Engineer: What is the target?

Analyst: A bacterial DUF2190 family protein, possibly just one domain of it. The site is mostly strands and loops, with a short helical stretch.

Engineer: The target sequence is MGRQIGEQLAGRSILRLPVAKGTKLVDGDIVALNAEGYAVQASKAADLVAAGAAQEHADNTAGENGDCYVRVQRGVFVLKNEGDIKETDLLKPCYFAGPDSVTLTADGSSVAGKVFAVEGDVVAVDMF

The starting binder, an 81-residue minibinder, is SEREYFLERIEELKKRADSMSPEELRRELEEFMEEFKKRMPLSEEDRRVLERLLEELKEVSESQVKQMFLAFYLFIKRVFR

The predicted pose of the binder on its target:
Amino acid sequence: MGRQIGEQLAGRSILRLPVAKGTKLVDGDIVALNAEGYAVQASKAADLVAAGAAQEHADNTAGENGDCYVRVQRGVFVLKNEGDIKETDLLKPCYFAGPDSVTLTADGSSVAGKVFAVEGDVVAVDMF
Amino acid sequence: SEREYFLERIEELKKRADSMSPEELRRELEEFMEEFKKRMPLSEEDRRVLERLLEELKEVSESQVKQMFLAFYLFIKRVFR
């Protein structure tokens, strides 16, 4: 039930996710799941599911899908504001514009999370 | 006032944050958030948000503690607006 997942996210929000083949993740990278369900670095790309921030290094550059795992913290993260997100956009979905930036423009991208707080060049994004 | 007290403390912490070790910052921020939760009259929604941020802070890697500080700083600005 989504309640168990939601309650874990409210109280405990670290996931252990399988890493995509050919992928290297470093501590602090914003992580998303690709269409096959494997962790990759977030980017401006369609069909990603935002996961959170990597809590460790994970190097699967020589492996197959799922040959290693990465711990990913779900939560609220501060990303760069492309300049179009305003305080009046609170709770609206925002979309990846790069590996550490977000925008309100959905085209060619995926939901990063909900706008949690905005202050100038930065936005706190809720990825719960 | 409680409001002025916490605003002064968060701004003072912000000035020191870049010179602190991540574990020093985590410790001070954790103490701040617990004290803030205890003493401030928060809405139910804001209390839940603070509890989620505190849980996140306890588990993030040391390299991400400064990001957690910034997230909480933005939360404080929202609460006191």

Analyst: The binder meets the site mainly through helices 3 and 4 and their connecting loop. All structures and binding effects here are a model's predictions, not measurements.

Engineer: The first step is E to Q at position 56, in helix 3. The glutamate rests on target Q73 and G75 and hydrogen-bonds to the V76 backbone. Does this damage binding?

Analyst: It doesn't; predicted binding improves greatly, making this the baseline. Glutamine keeps those contacts, and its backbone adds a hydrogen bond to target Q73. A neutral amide probably suits this partly buried spot better than a charge.

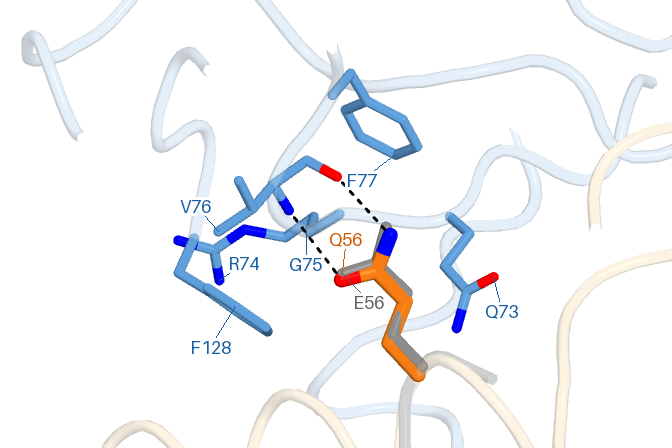
E to Q at position 56 near target Q73, G75 and V76, with the old side chain gray, the new orange and the target blue. In every panel, a dashed line is a polar contact in that particular model; a bond that most other predictions lack is treated as absent in the text.

Engineer: Next, S to N at position 61, in the loop, and S to I at position 63, in helix 4. Both serines hydrogen-bond to target D27, and the first also to Q55. What happens to affinity?

Analyst: Predicted affinity falls sharply. Asparagine still bonds to both partners, but isoleucine merely leans on D27. Losing a hydroxyl beside that carboxylate may be costly, though neither substitution is isolated.

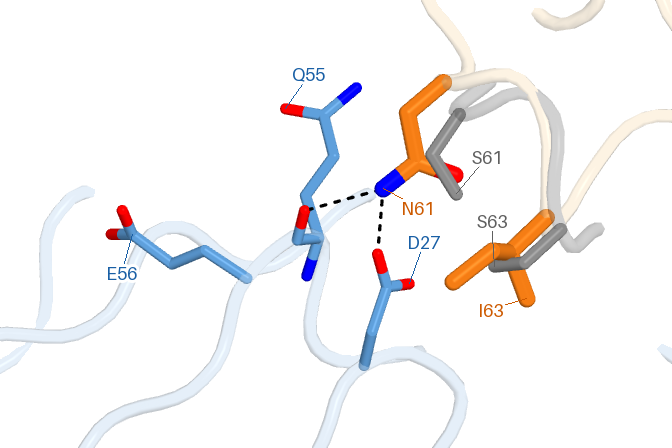
S to N at position 61 and S to I at position 63, beside target D27 and Q55.

Engineer: Now E to D at position 55, Q to M at position 64 and L to K at position 74. The old residues respectively pair with target R12, hydrogen-bond to D27, Q55 and A54, and touch E119 and A124. Keep or drop?

Analyst: Drop them; predicted binding suffers badly. The model cannot place the binder reliably, so contacts offer no explanation.

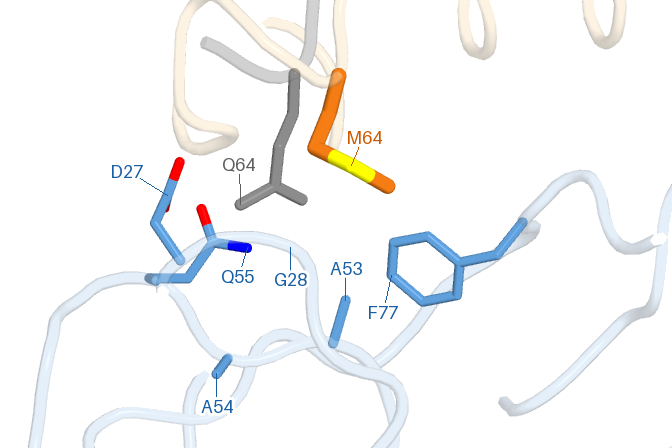
Q to M at position 64, near target D27, A54 and Q55.

Engineer: Does F to I at position 75 hurt? That helix 4 ring lies against target F116.

Analyst: It doesn't; computed binding improves, and isoleucine stays. It still touches F116, while binder E45 gains a salt bridge with target K114 and binder Q56 loses its hydrogen bonds. The smaller side chain may let the helices settle differently.

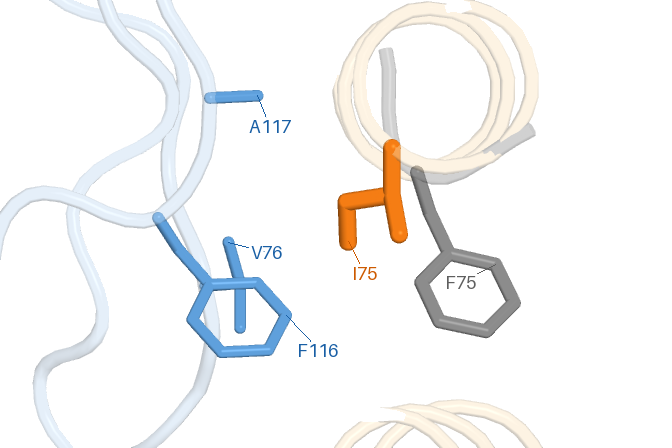
F to I at position 75, beside target F116.

Engineer: Take Q to K at position 64, Q to W at position 67 and R to L at position 78. The first holds target D27, Q55 and A54, the second touches F77, and the third bonds to the F116 backbone. What is the effect?

Analyst: Expected affinity drops steeply, and no dependable pose emerges. Disturbing several polar helix 4 residues together may be too much.

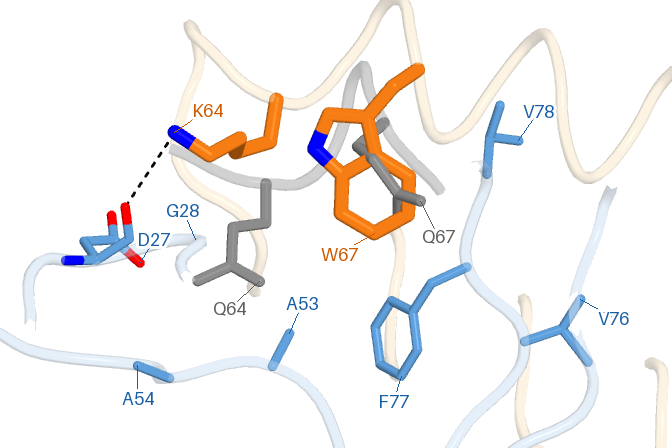
Q to K at position 64 and Q to W at position 67, near target D27, F77 and V78.

Engineer: Would you keep V to M at position 49 with E to Q at position 59? In helix 3, the valine touches target F116 and the glutamate pairs with R12.

Analyst: Keep them; predicted binding improves. Methionine spans target F116 and F128, while glutamine trades the salt bridge for a hydrogen bond to S13 and contact with I14. Binder Q56 regains its bond to target V76. Either substitution could be responsible.

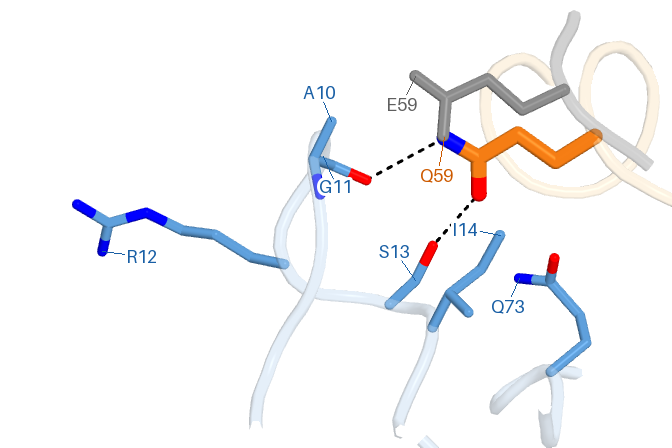
E to Q at position 59, near target R12, S13 and I14.

Engineer: Consider R to L at position 52, which rests on target F128, with Q to M at position 64, which bonds to D27, Q55 and A54. Is binding harmed?

Analyst: It is, severely, in the prediction. Leucine touches target L9 and F128, and methionine moves onto F77. The lost glutamine hydrogen bonds are a plausible cause, but this pairing cannot establish that.

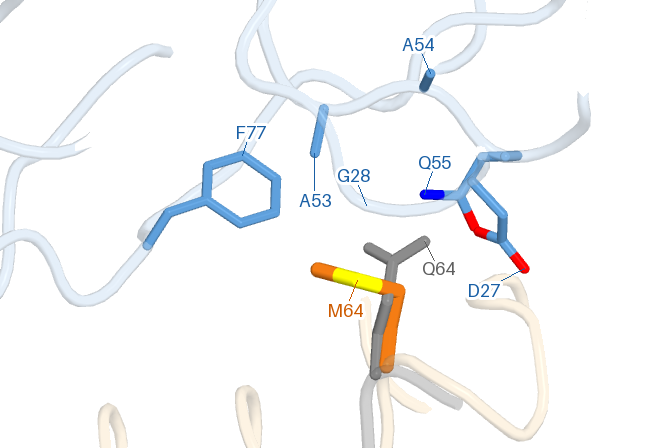
Q to M at position 64, among target D27, Q55 and F77.

Engineer: How about L to M at position 53 and Q to N at position 67? The leucine touches target V76; the glutamine touches F77 and bonds to the V78 backbone.

Analyst: Modelled affinity increases, and both join the baseline. Methionine stays on V76, asparagine keeps the backbone bond, and binder M49 now reaches target V76 and D126. The pair may allow a closer fit.

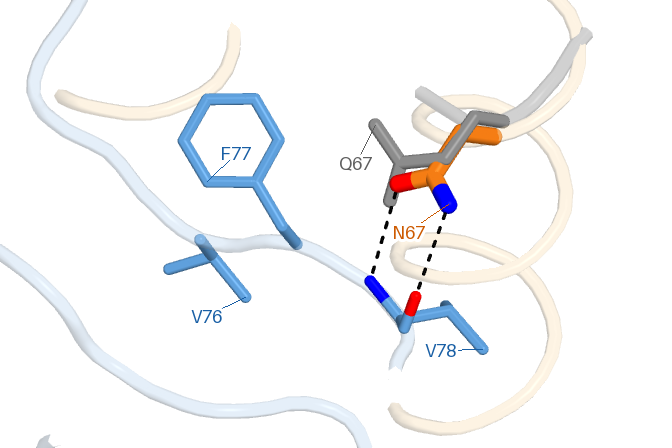
Q to N at position 67, beside target F77 and V78.

Engineer: Then N to V at position 67, replacing that partner of the target V78 backbone. Keep or drop?

Analyst: Drop it; predicted binding is much weaker. Valine hardly reaches V78 and has no side-chain group for hydrogen bonding, which this exposed strand backbone probably needs.

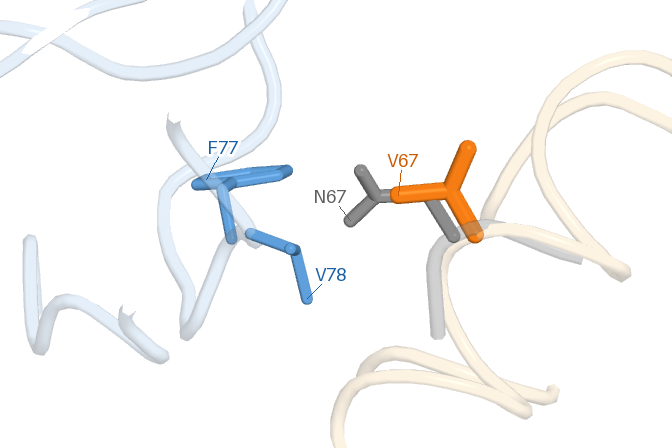
N to V at position 67, near target F77 and V78.

Engineer: Does L to F at position 70 do damage? This helix 4 leucine also contacts target V78.

Analyst: It doesn't; computed binding is stable, so the baseline stands. The ring only grazes V78, suggesting that the leucine's contact contributes little.

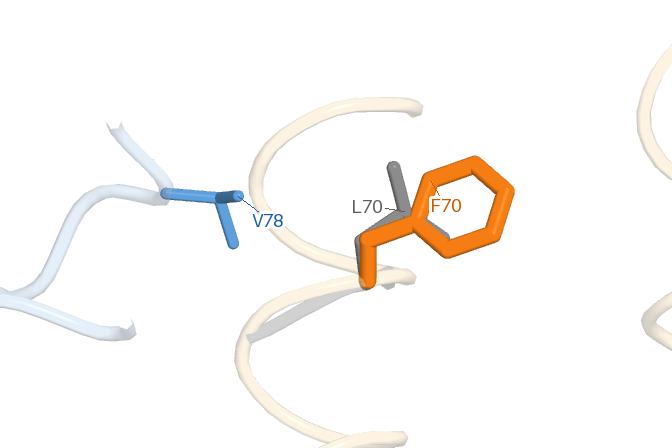
L to F at position 70, near target V78.

Engineer: What does R to L at position 52 do alone? The arginine lies on target F128, close to the like charge of R74.

Analyst: It has no discernible effect on predicted affinity, so arginine stays. Leucine keeps the F128 contact; removing the nearby positive charge apparently gains little.

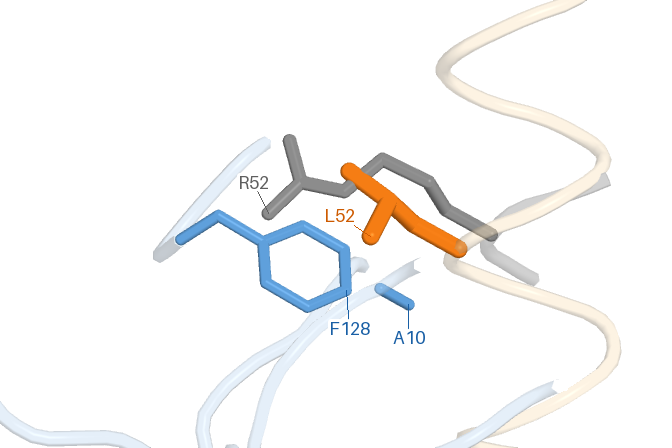
R to L at position 52, near target A10 and F128.

Engineer: Would you keep Q to M at position 64 with Y to R at position 73? The glutamine has its bonds to target D27, Q55 and A54; the tyrosine just brushes E119.

Analyst: Either way; modelled binding doesn't shift, and the baseline is unchanged. Methionine nestles against target G28, A53 and F77, and arginine forms a salt bridge with E119. These may offset the lost bonds, so the glutamine is not indispensable in every setting.

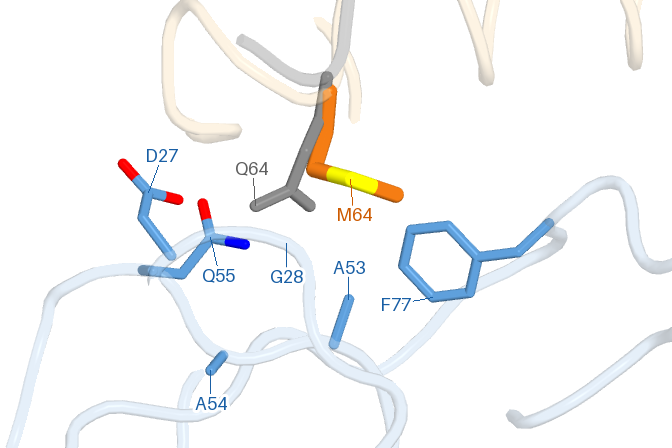
Q to M at position 64, near target G28, A53 and F77.

Engineer: Next, R to N at position 52 and R to N at position 78. The first touches target F128; the second lies along L90 and A117 and bonds to the F116 backbone. Does binding suffer?

Analyst: It does, heavily, by prediction. Binder N52 still touches F128, but N78 only skims target E87 and V118, and binder M49 loses much of its packing. Asparagine is probably too short at 78, though both substitutions could contribute.

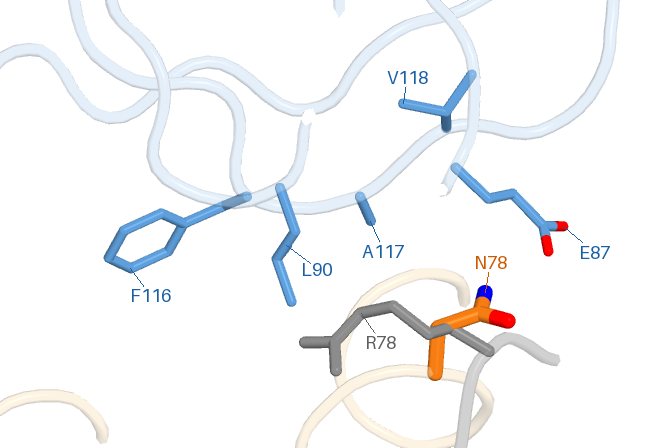
R to N at position 78, near target L90, F116 and A117.

Engineer: Evaluate L to G at position 70, removing the side chain that meets target V78.

Analyst: Expected affinity is about the same, and leucine remains. Glycine scarcely contacts V78. With both a ring and no side chain tolerated, this position seems peripheral.

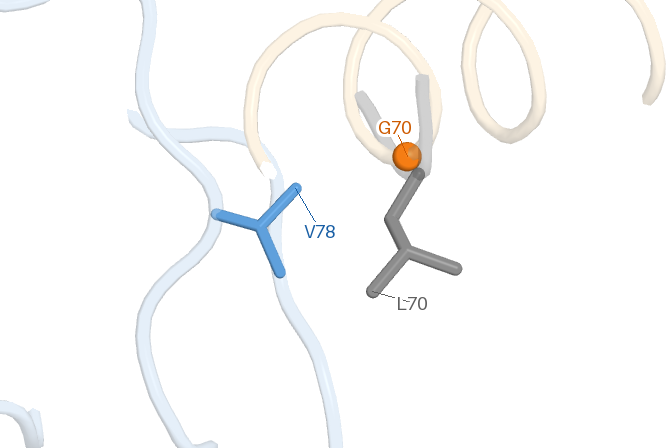
L to G at position 70, near target V78.

Engineer: Keep or drop Q to M at position 56? The glutamine touches target Q73 and G75 and bonds to the V76 backbone.

Analyst: Drop it; predicted binding declines. Methionine touches target S13, Q73 and F128 but loses the backbone bond, and binder Q64 lets go of target D27 and A54. An amide likely suits this backbone-lined spot better.

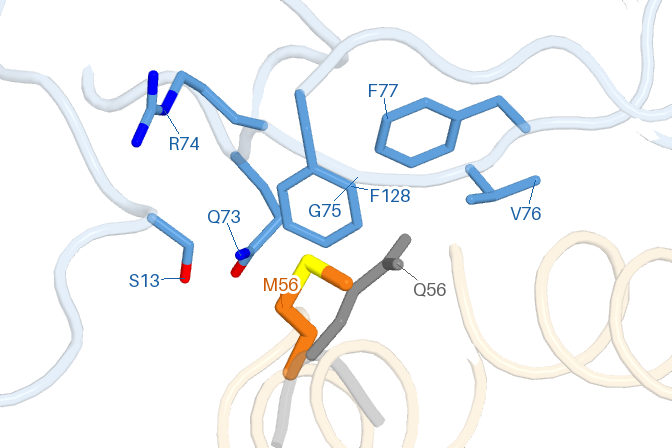
Q to M at position 56, near target S13, Q73, V76 and F128.

Engineer: Is L to K at position 74 damaging on its own? The helix 4 leucine sits against target E119 and V122.

Analyst: It is; computed binding is far poorer. Lysine forms a salt bridge with E119 but leaves V122. The charge pair probably cannot repay the lost hydrophobic packing.

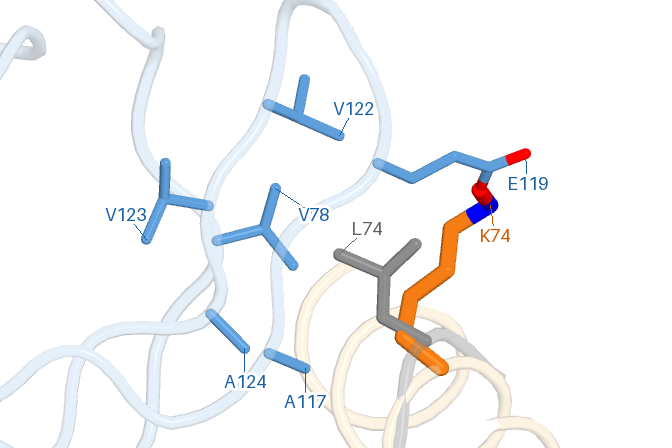
L to K at position 74, near target E119 and V122.

Engineer: Now R to I at position 52, on target F128, and Q to W at position 56, bonded to the V76 backbone. How does affinity respond?

Analyst: Predicted affinity decreases sharply. Isoleucine barely meets target L9, and tryptophan covers G75, V76 and F128 without the hydrogen bond. Binder M49 loses target V76, F116 and D126, perhaps displaced by the added bulk.

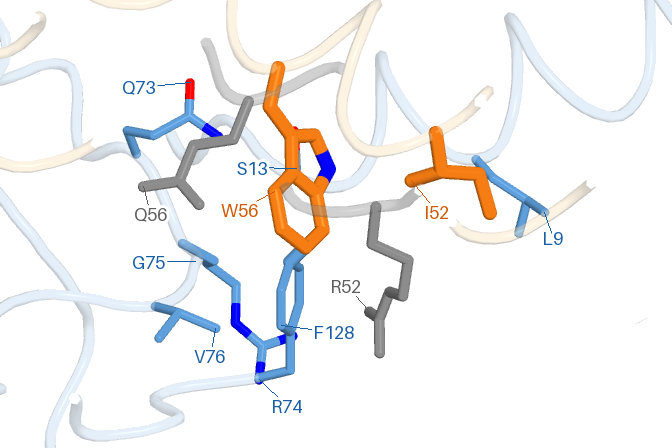
R to I at position 52 and Q to W at position 56, near target L9, V76 and F128.

Engineer: Would you keep A to K at position 17, R to L at position 52 and I to M at position 75? The helix 1 alanine has no consistent target contact; the others touch target F128 and F116, respectively.

Analyst: Keep them; predicted binding improves. Lysine stays clear of the interface, leucine and methionine retain those contacts, and binder M53 now reaches target F116. Leucine alone was neutral, so better packing around F116 is a plausible, unproven explanation.

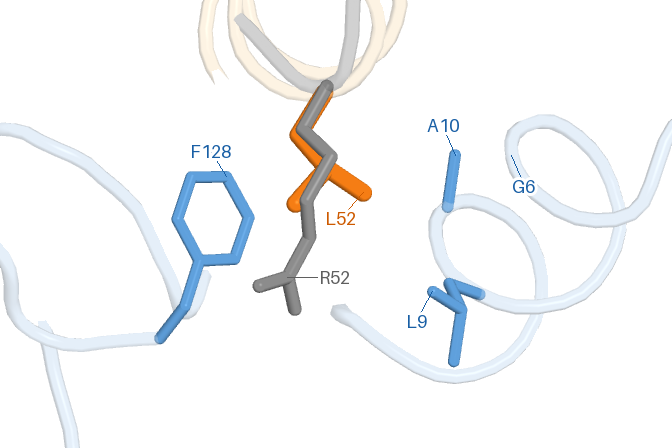
R to L at position 52, near target L9 and F128.

Engineer: Does E to L at position 55 hurt? The helix 3 glutamate only brushes target A10.

Analyst: It doesn't; modelled binding holds steady, and glutamate stays. Leucine finds no lasting contact, and binder Q59 loses its bond to target S13, apparently at little cost.

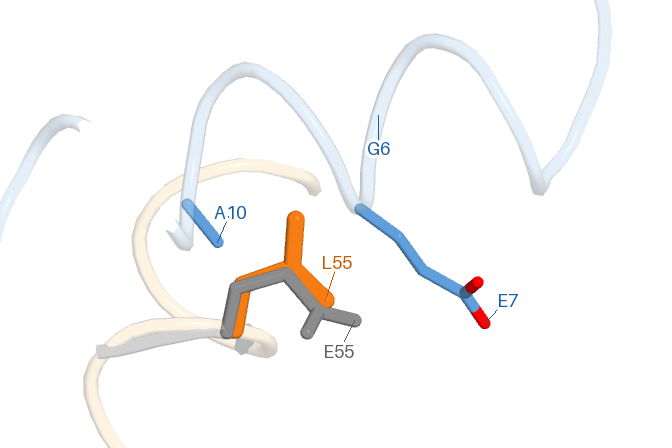
E to L at position 55, near target A10.

Engineer: Which design is best overall?

Analyst: The baseline that gained binder K17, L52 and M75. It also carries M49, M53, Q56, Q59 and N67, and is predicted to bind far better than the start, with a confidently modelled interface.

Its sequence is SEREYFLERIEELKKRKDSMSPEELRRELEEFMEEFKKRMPLSEEDRRMLELMLEQLKQVSESQVKNMFLAFYLMIKRVFR

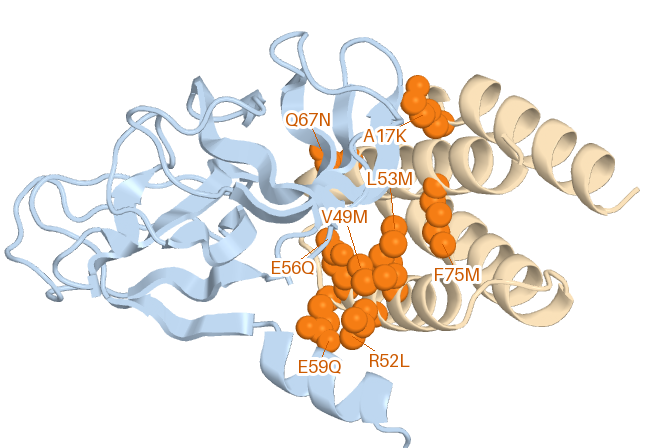
The final complex, with the target pale blue, the binder pale orange and side chains that differ from the start as orange spheres.

Engineer: So what does this target want from a binder?

Analyst: The predictions favor hydrophobic packing beside polar groups that satisfy the target's backbone. Flexible methionines at binder positions 49, 53 and 75 gather around target F116, although each arrived with other substitutions. Position 74 favors leucine against target V122 and its neighbors.

On the polar side, they favor glutamine at binder position 56 and asparagine at 67, bonding to the target V76 and V78 backbones. With less direct evidence, they favor serines at 61 and 63 and glutamine at 64 around target D27, and a long arginine at 78 reaching the F116 backbone.

Binder positions 55 and 70 look tolerant, and 52 accepts arginine or leucine. The predictions argue against glutamate or large hydrophobic residues at 56, valine at 67, and lysine at 74, even when it makes a salt bridge.